Student: The target is a DUF1987 domain-containing protein from Catalimonadaceae, or possibly one domain of it: MEPLQIAATPTSPEVQMNAQKGHFILRGVSDEEDALGFYFPLIQWMDNYVQHSQDHTTLDIQLKYFNTASAKALFEIVKRMGVLHKSGKNIEVNWFYDAEDPVLKEDIEQFADLTDVPINVTSGAQLS

The starting design is a 65-residue minibinder: SRELMREILDEVSALVDLAMEGGPEAQRRASRIVSAEPTPEERLERLRRLRRVLRPERRERRAAQ

A model of the two together, with the target as the first chain:
């Protein structure tokens, strides 16, 4: 399965979806008005990945900001991580935030309260 | 409320699943519907309207977020 890679823009995140490693990264800013339009290719990619997934899959989220439309799309991505878990695979979902941004931390915690998929909300070190 | 937000997200998820099966046109329609979700002000007005309808009916005000 080919990786999905998208370069960051001022309003959309960098995307790295690596099927061989089972490692997905979202990094930057998610502020598109048509957020589902941006995320539909990722959702479609993940629907294909879940059919032939690795035994362990990690989703790392390093979004400095996400709007309400992005949150709805991110729930669909996190739901696909849940599909893997229900099929007997190991999953890890990490959401990294800047410790000096309490508004972002609160937004992430509200997101995490609305899904059954466990999310590790982590401050400090950023992934490269 | 948390339960109401989860019901909204369940409806969004069902819409996304249909859009994934329906192709690009269905995806554009789904994106438009999801993007048209009420602002906090519009949500508050919808709740106020619901309270007006329900007020003599002994029901509590629906939770605002």
């Amino acid at each position: 399965m080919e990786p999905l890679q998208i370069a960051a823009t001022p309003t959309s995140p960098e995307v790295q979806m690596n099927a061989q490693k089972g490692h997905f990264i979202l990094r930057g800013v998610s502020d598109e008005e048509d957020a589902l339009g941006f995320y539909f290719p990722l959702i479609q990619w993940m629907d294909n990945y879940v059919q032939h997934s690795q035994d362990h899959t990690t989703l790392d989220i390093q979004l400095k900001y996400f709007n309400t439309a992005s949150a709805k799309a991110l729930f669909e991505i996190v739901k696909r991580m849940g599909v893997l878990h229900k099929s007997g695979k190991n999953i890890e979902v990490n959401w990294f935030y800047d410790a000096e941004d309490p508004v972002l931390k609160e937004d992430i915690e509200q997101f995490a309260d609305l899904t059954d998929v466990p999310i590790n909300v982590t401050s400090g070190a950023q992934l490269s | 409320s948390r339960e109401l937000m989860r019901e909204i997200l369940d409806e969004v998820s069902a819409l996304v699943d249909l859009a994934m099966e329906g192709g690009p046109e269905a995806q554009r329609r789904a994106s438009r519907i999801v993007s048209a979700e009420p602002t906090p002000e519009e949500r508050l007005e919808r709740l106020r309207r619901l309270r007006r309808v329900l007020r003599p009916e002994r029901r509590e005000r629906r939770a605002a977020q």

How does it sit?

Tutor: Every structure and outcome here is computed, not measured. The binder's first helix lays L9, V12, V16, A19 and M20 along a surface that includes target L36, F40, I43, K72, F75 and L114. Binder D17 forms salt bridges with target K79 and R80, and the second helix adds contacts around target L36. This design is our first template, the running best that each step builds on.

Student: What about R to K at position 2 and V to M at position 34? R2 grazes target D113 and L114; V34 rests on target L36 and K72.

Tutor: Predicted affinity holds level, so the template stays. K2 sits more snugly and M34 keeps valine's partners, but binder S13 loses its hydrogen bond to target E76.

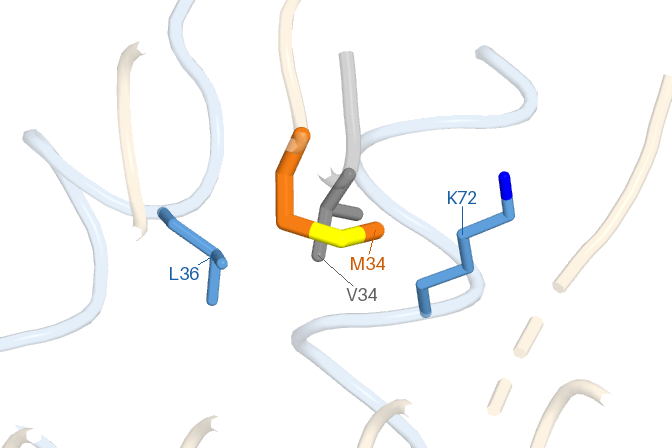
V to M at position 34 beside target L36 and K72, with the old side chain gray, the new orange and target residues blue. Throughout, dashed lines are the polar contacts of just the one model drawn; a bond that most other predictions lack is treated as absent in the text.

Student: And L to A at position 9, which lies against target K72, F75 and L114?

Tutor: That is predicted to diminish binding. No reliable pose emerges; alanine is probably too short to cover this greasy patch.

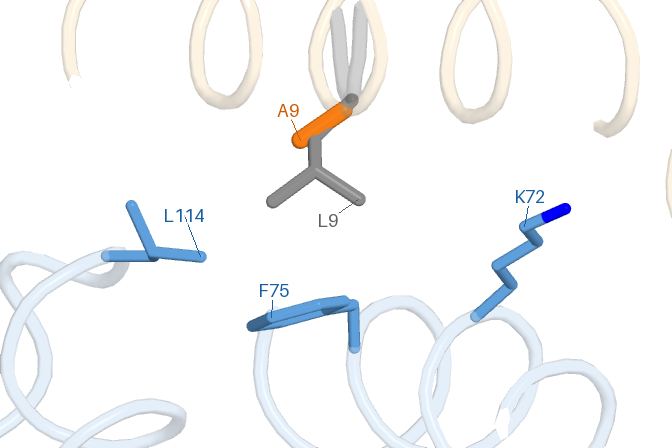
L to A at position 9, with target K72, F75 and L114.

Student: R to A at position 46, in the third helix, with no lasting target contact?

Tutor: It outperforms in silico and becomes the template. The pose shifts, but A46 also stays clear of the target, so contacts don't explain the gain.

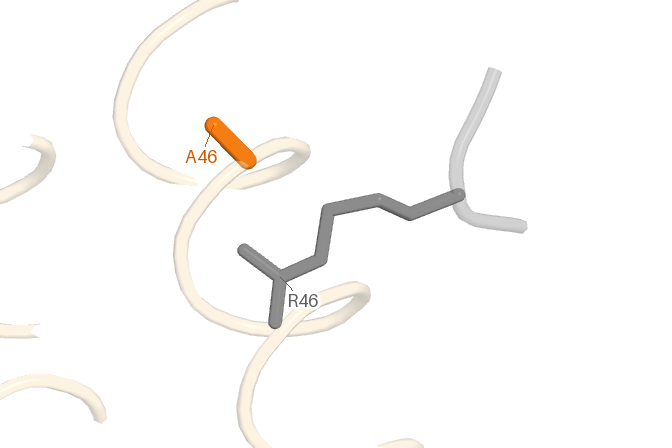
R to A at position 46, with the old binder overlaid on the new pose.

Student: Now V to I at position 12, M to I at position 20 and R to E at position 43. V12 and R43 touch target K72; M20 meets target F40, I43 and Q44.

Tutor: Predicted affinity increases greatly, and all three carry forward. The isoleucines keep those partners, while E43 forms a salt bridge with target K72. Turning repulsion into attraction plausibly helps, though no single swap can be credited.

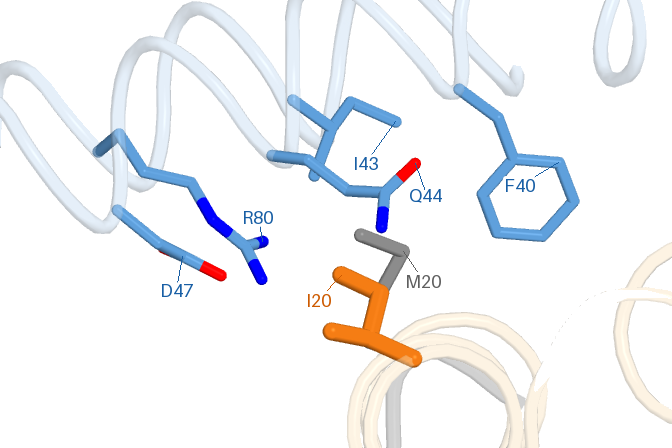
M to I at position 20, near target F40, I43 and Q44.

Student: R to E at position 32, in the second helix, off the interface?

Tutor: It ranks about the same and is dropped. E32 finds no partner either, though binder R6 gains a hydrogen bond to target L114's backbone.

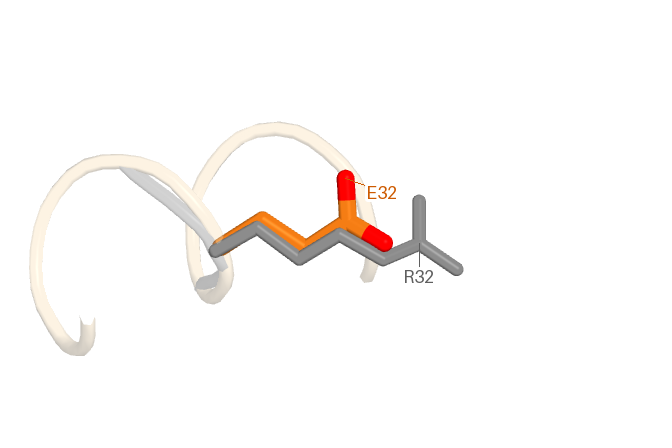
R to E at position 32, with no target residue nearby.

Student: A to R at position 30, with E to S at position 43? A30 brushes target L36 and F40; E43 pairs with target K72.

Tutor: The pair ranks far worse, with no dependable pose. Serine cannot make the salt bridge, and arginine may crowd a hydrophobic spot; either could be responsible.

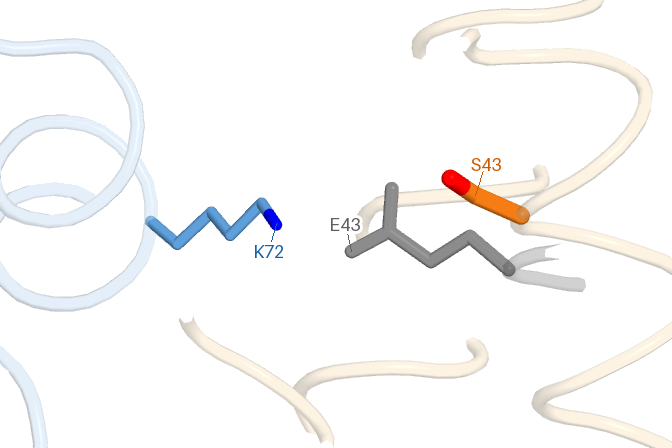
E to S at position 43, with target K72.

Student: S to L at position 31? The serine hydrogen-bonds to target G37's backbone.

Tutor: Predicted affinity decreases. Leucine leans on target L36, G37 and F40 but cannot make that bond, and binder V16, I20 and V34 each lose a contact, suggesting its bulk disturbs the fit.

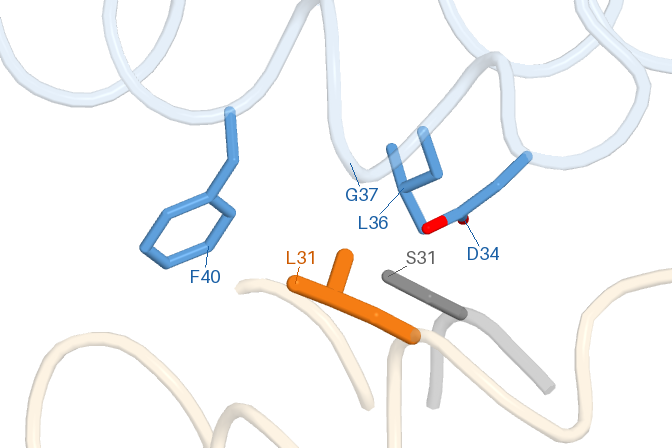
S to L at position 31, with target D34, L36, G37 and F40.

Student: P to L at position 38, in a binder loop without a regular target partner?

Tutor: This is predicted to boost binding and joins the template. L38 stays off the target, but binder S31 and S35 gain hydrogen bonds to target D34 and the E33 backbone, respectively. Perhaps a looser loop lets the second helix settle.

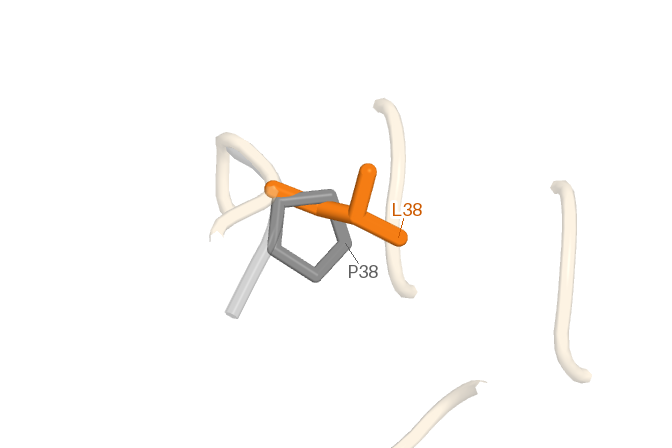
P to L at position 38, with no target residue nearby.

Student: A to E at position 19, which rests on target F40?

Tutor: It underperforms badly in silico. E19 still meets the ring, but binder V16, I20 and S31 lose contacts as others form. Pressing a charge against an aromatic face is probably costly.

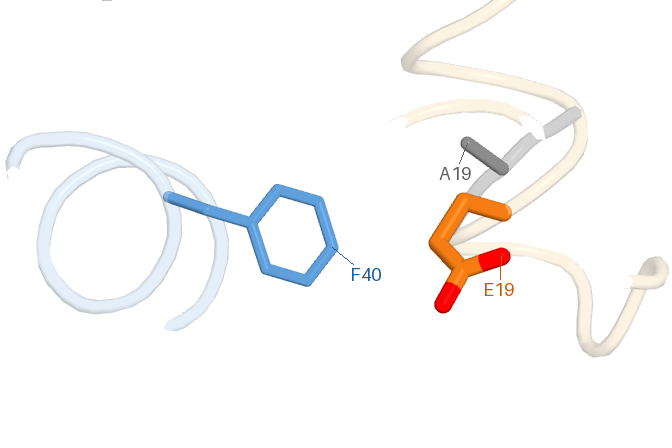
A to E at position 19, with target F40.

Student: R to H at position 6, where the first helix hydrogen-bonds to target L114's backbone?

Tutor: The ranking hardly moves, so arginine stays. Histidine lies against that leucine instead, possibly an even trade.

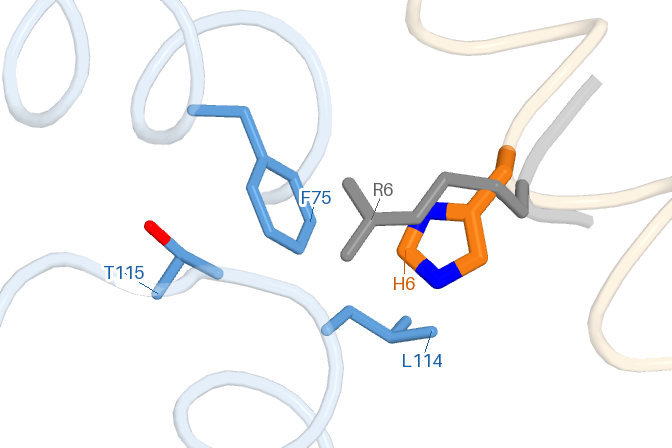
R to H at position 6, with target F75, L114 and T115.

Student: And R to Q at position 6, starting from that same bond?

Tutor: Predicted affinity is again steady, and the template stands. Glutamine only grazes target L114, suggesting the bond matters little.

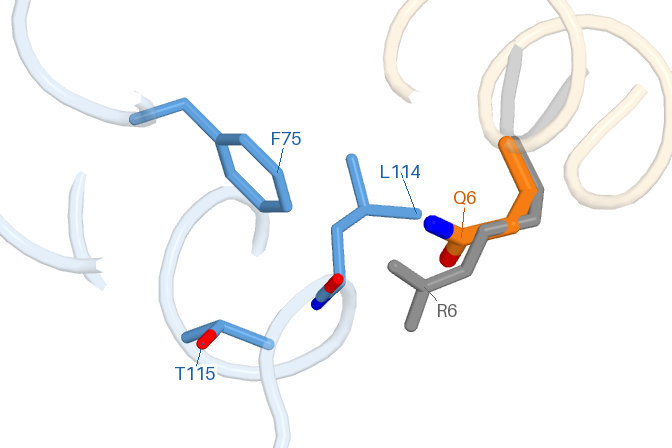
R to Q at position 6, with target F75, L114 and T115.

Student: A to F at position 30, S to N at position 31 and E to W at position 43? A30 skims target L36 and F40, S31 bonds to target D34 and G37, and E43 pairs with target K72.

Tutor: This step is predicted to diminish binding sharply. No trustworthy pose remains to inspect, but crowding and the missing negative charge are both plausible causes.

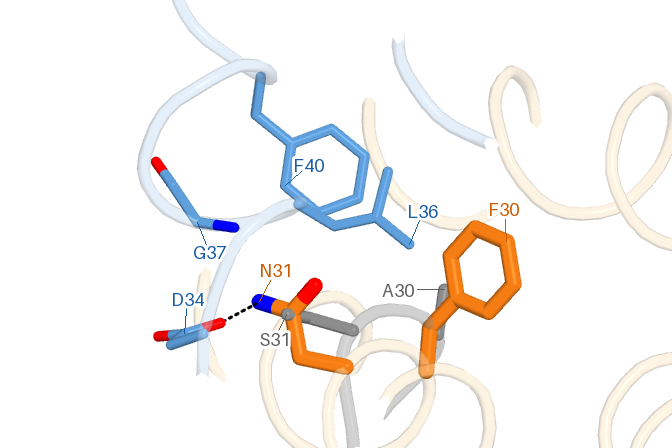
S to N at position 31 and A to F at position 30, with target D34, L36, G37 and F40.

Student: R to E at position 49, in the third helix, off the interface?

Tutor: It ties in silico and isn't kept. E49 has no steady partner either, which may be why reversing the charge matters so little.

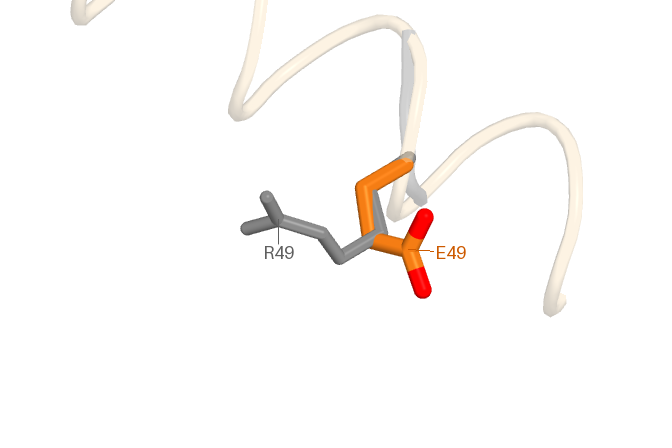
R to E at position 49, with no target residue nearby.

Student: A to V at position 14 and A to V at position 30? A14 has no lasting contact; A30 brushes target L36 and F40.

Tutor: Together they rank better and enter the template. V14 stays off the target and V30 merely grazes target L36, so contacts don't explain it. Firmer packing within the binder is one possibility.

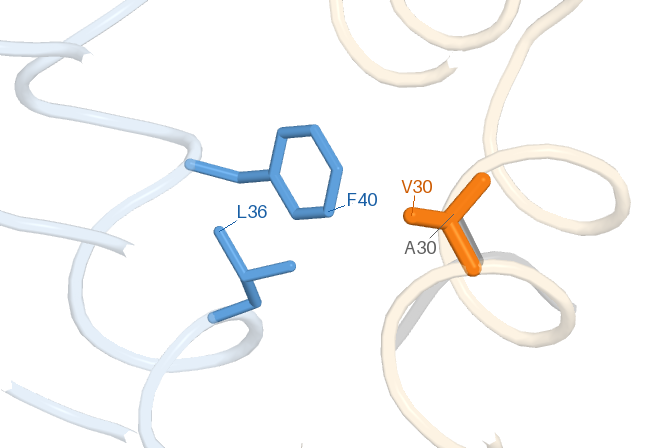
A to V at position 30, with target L36 and F40.

Student: S to D at position 31, which bonds to target D34 and the G37 backbone?

Tutor: Predicted binding is essentially unchanged, so serine stays. Aspartate bonds to the backbone of target L36 and G37, but repulsion from target D34 may cancel any benefit.

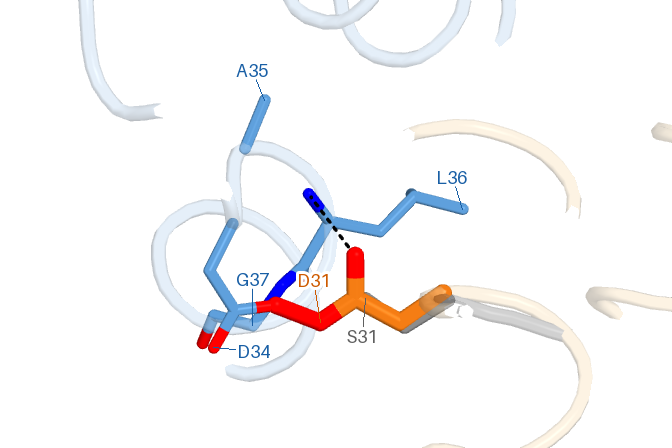
S to D at position 31, with target D34, A35, L36 and G37.

Student: R to I at position 6, where arginine still bonds to target L114's backbone?

Tutor: It ranks level, leaving the template alone. Isoleucine makes only glancing contact with that leucine, again suggesting a tolerant position.

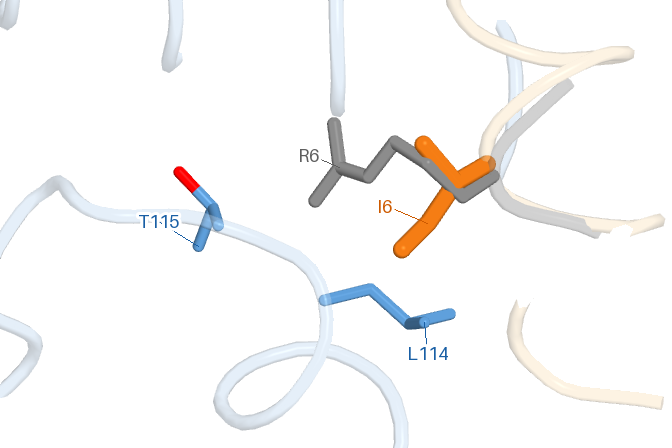
R to I at position 6, with target L114 and T115.

Student: R to S at position 2, R to H at position 6 and Q to F at position 27? The arginines bond to the backbones of target D113 and L114, respectively; Q27 lies on target F40.

Tutor: The trio underperforms in silico. Both bonds disappear, and F27 spreads over target L36, G37 and F40 while binder V16 and A19 lose touch with F40. The new ring may displace them, though the swaps' effects can't be separated.

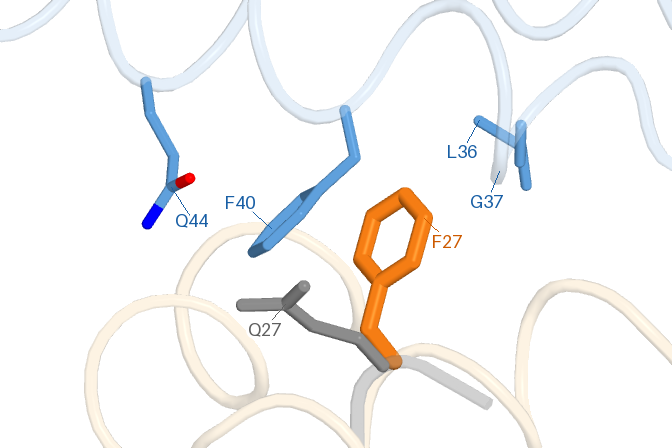
Q to F at position 27, with target L36, G37, F40 and Q44.

Student: Which design comes out best overall?

Tutor: The template carrying I12, V14, I20, V30, L38, E43 and A46, which ranks far better than the start and has a confidently predicted interface: SRELMREILDEISVLVDLAIEGGPEAQRRVSRIVSAELTPEEELEALRRLRRVLRPERRERRAAQ

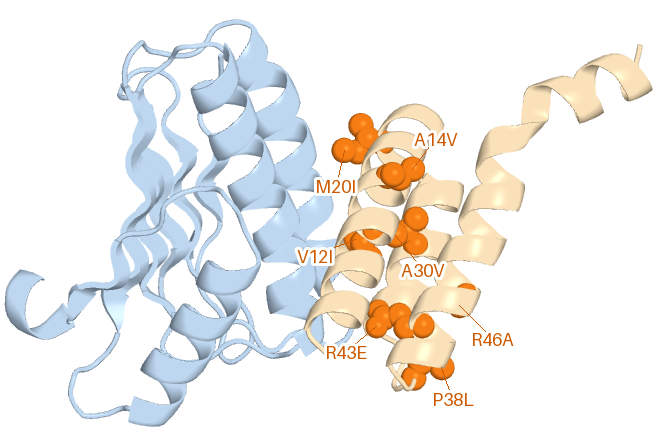
The final complex, with the target pale blue, the binder pale orange and side chains that differ from the start as orange spheres.

Student: So what does this target want from a binder?

Tutor: The predictions favor a hydrophobic stripe on the first helix: L9 on target F75 and L114, I12 along target K72, and V16, A19 and I20 around target F40. They favor acidic partners for the target's basic residues, with binder D17 at K79 and R80 and binder E43 at K72. Position 31 suits a small polar side chain that bonds to target G37's backbone, while position 6 is forgiving. Away from the interface, binder L38 and A46 each help in silico.

They disfavor shrinking position 9, a negative charge at 19 and greasy bulk at 31. Less certainly, since those swaps come in groups, they also argue against large residues at 30, an aromatic at 27 and giving up the acid at 43.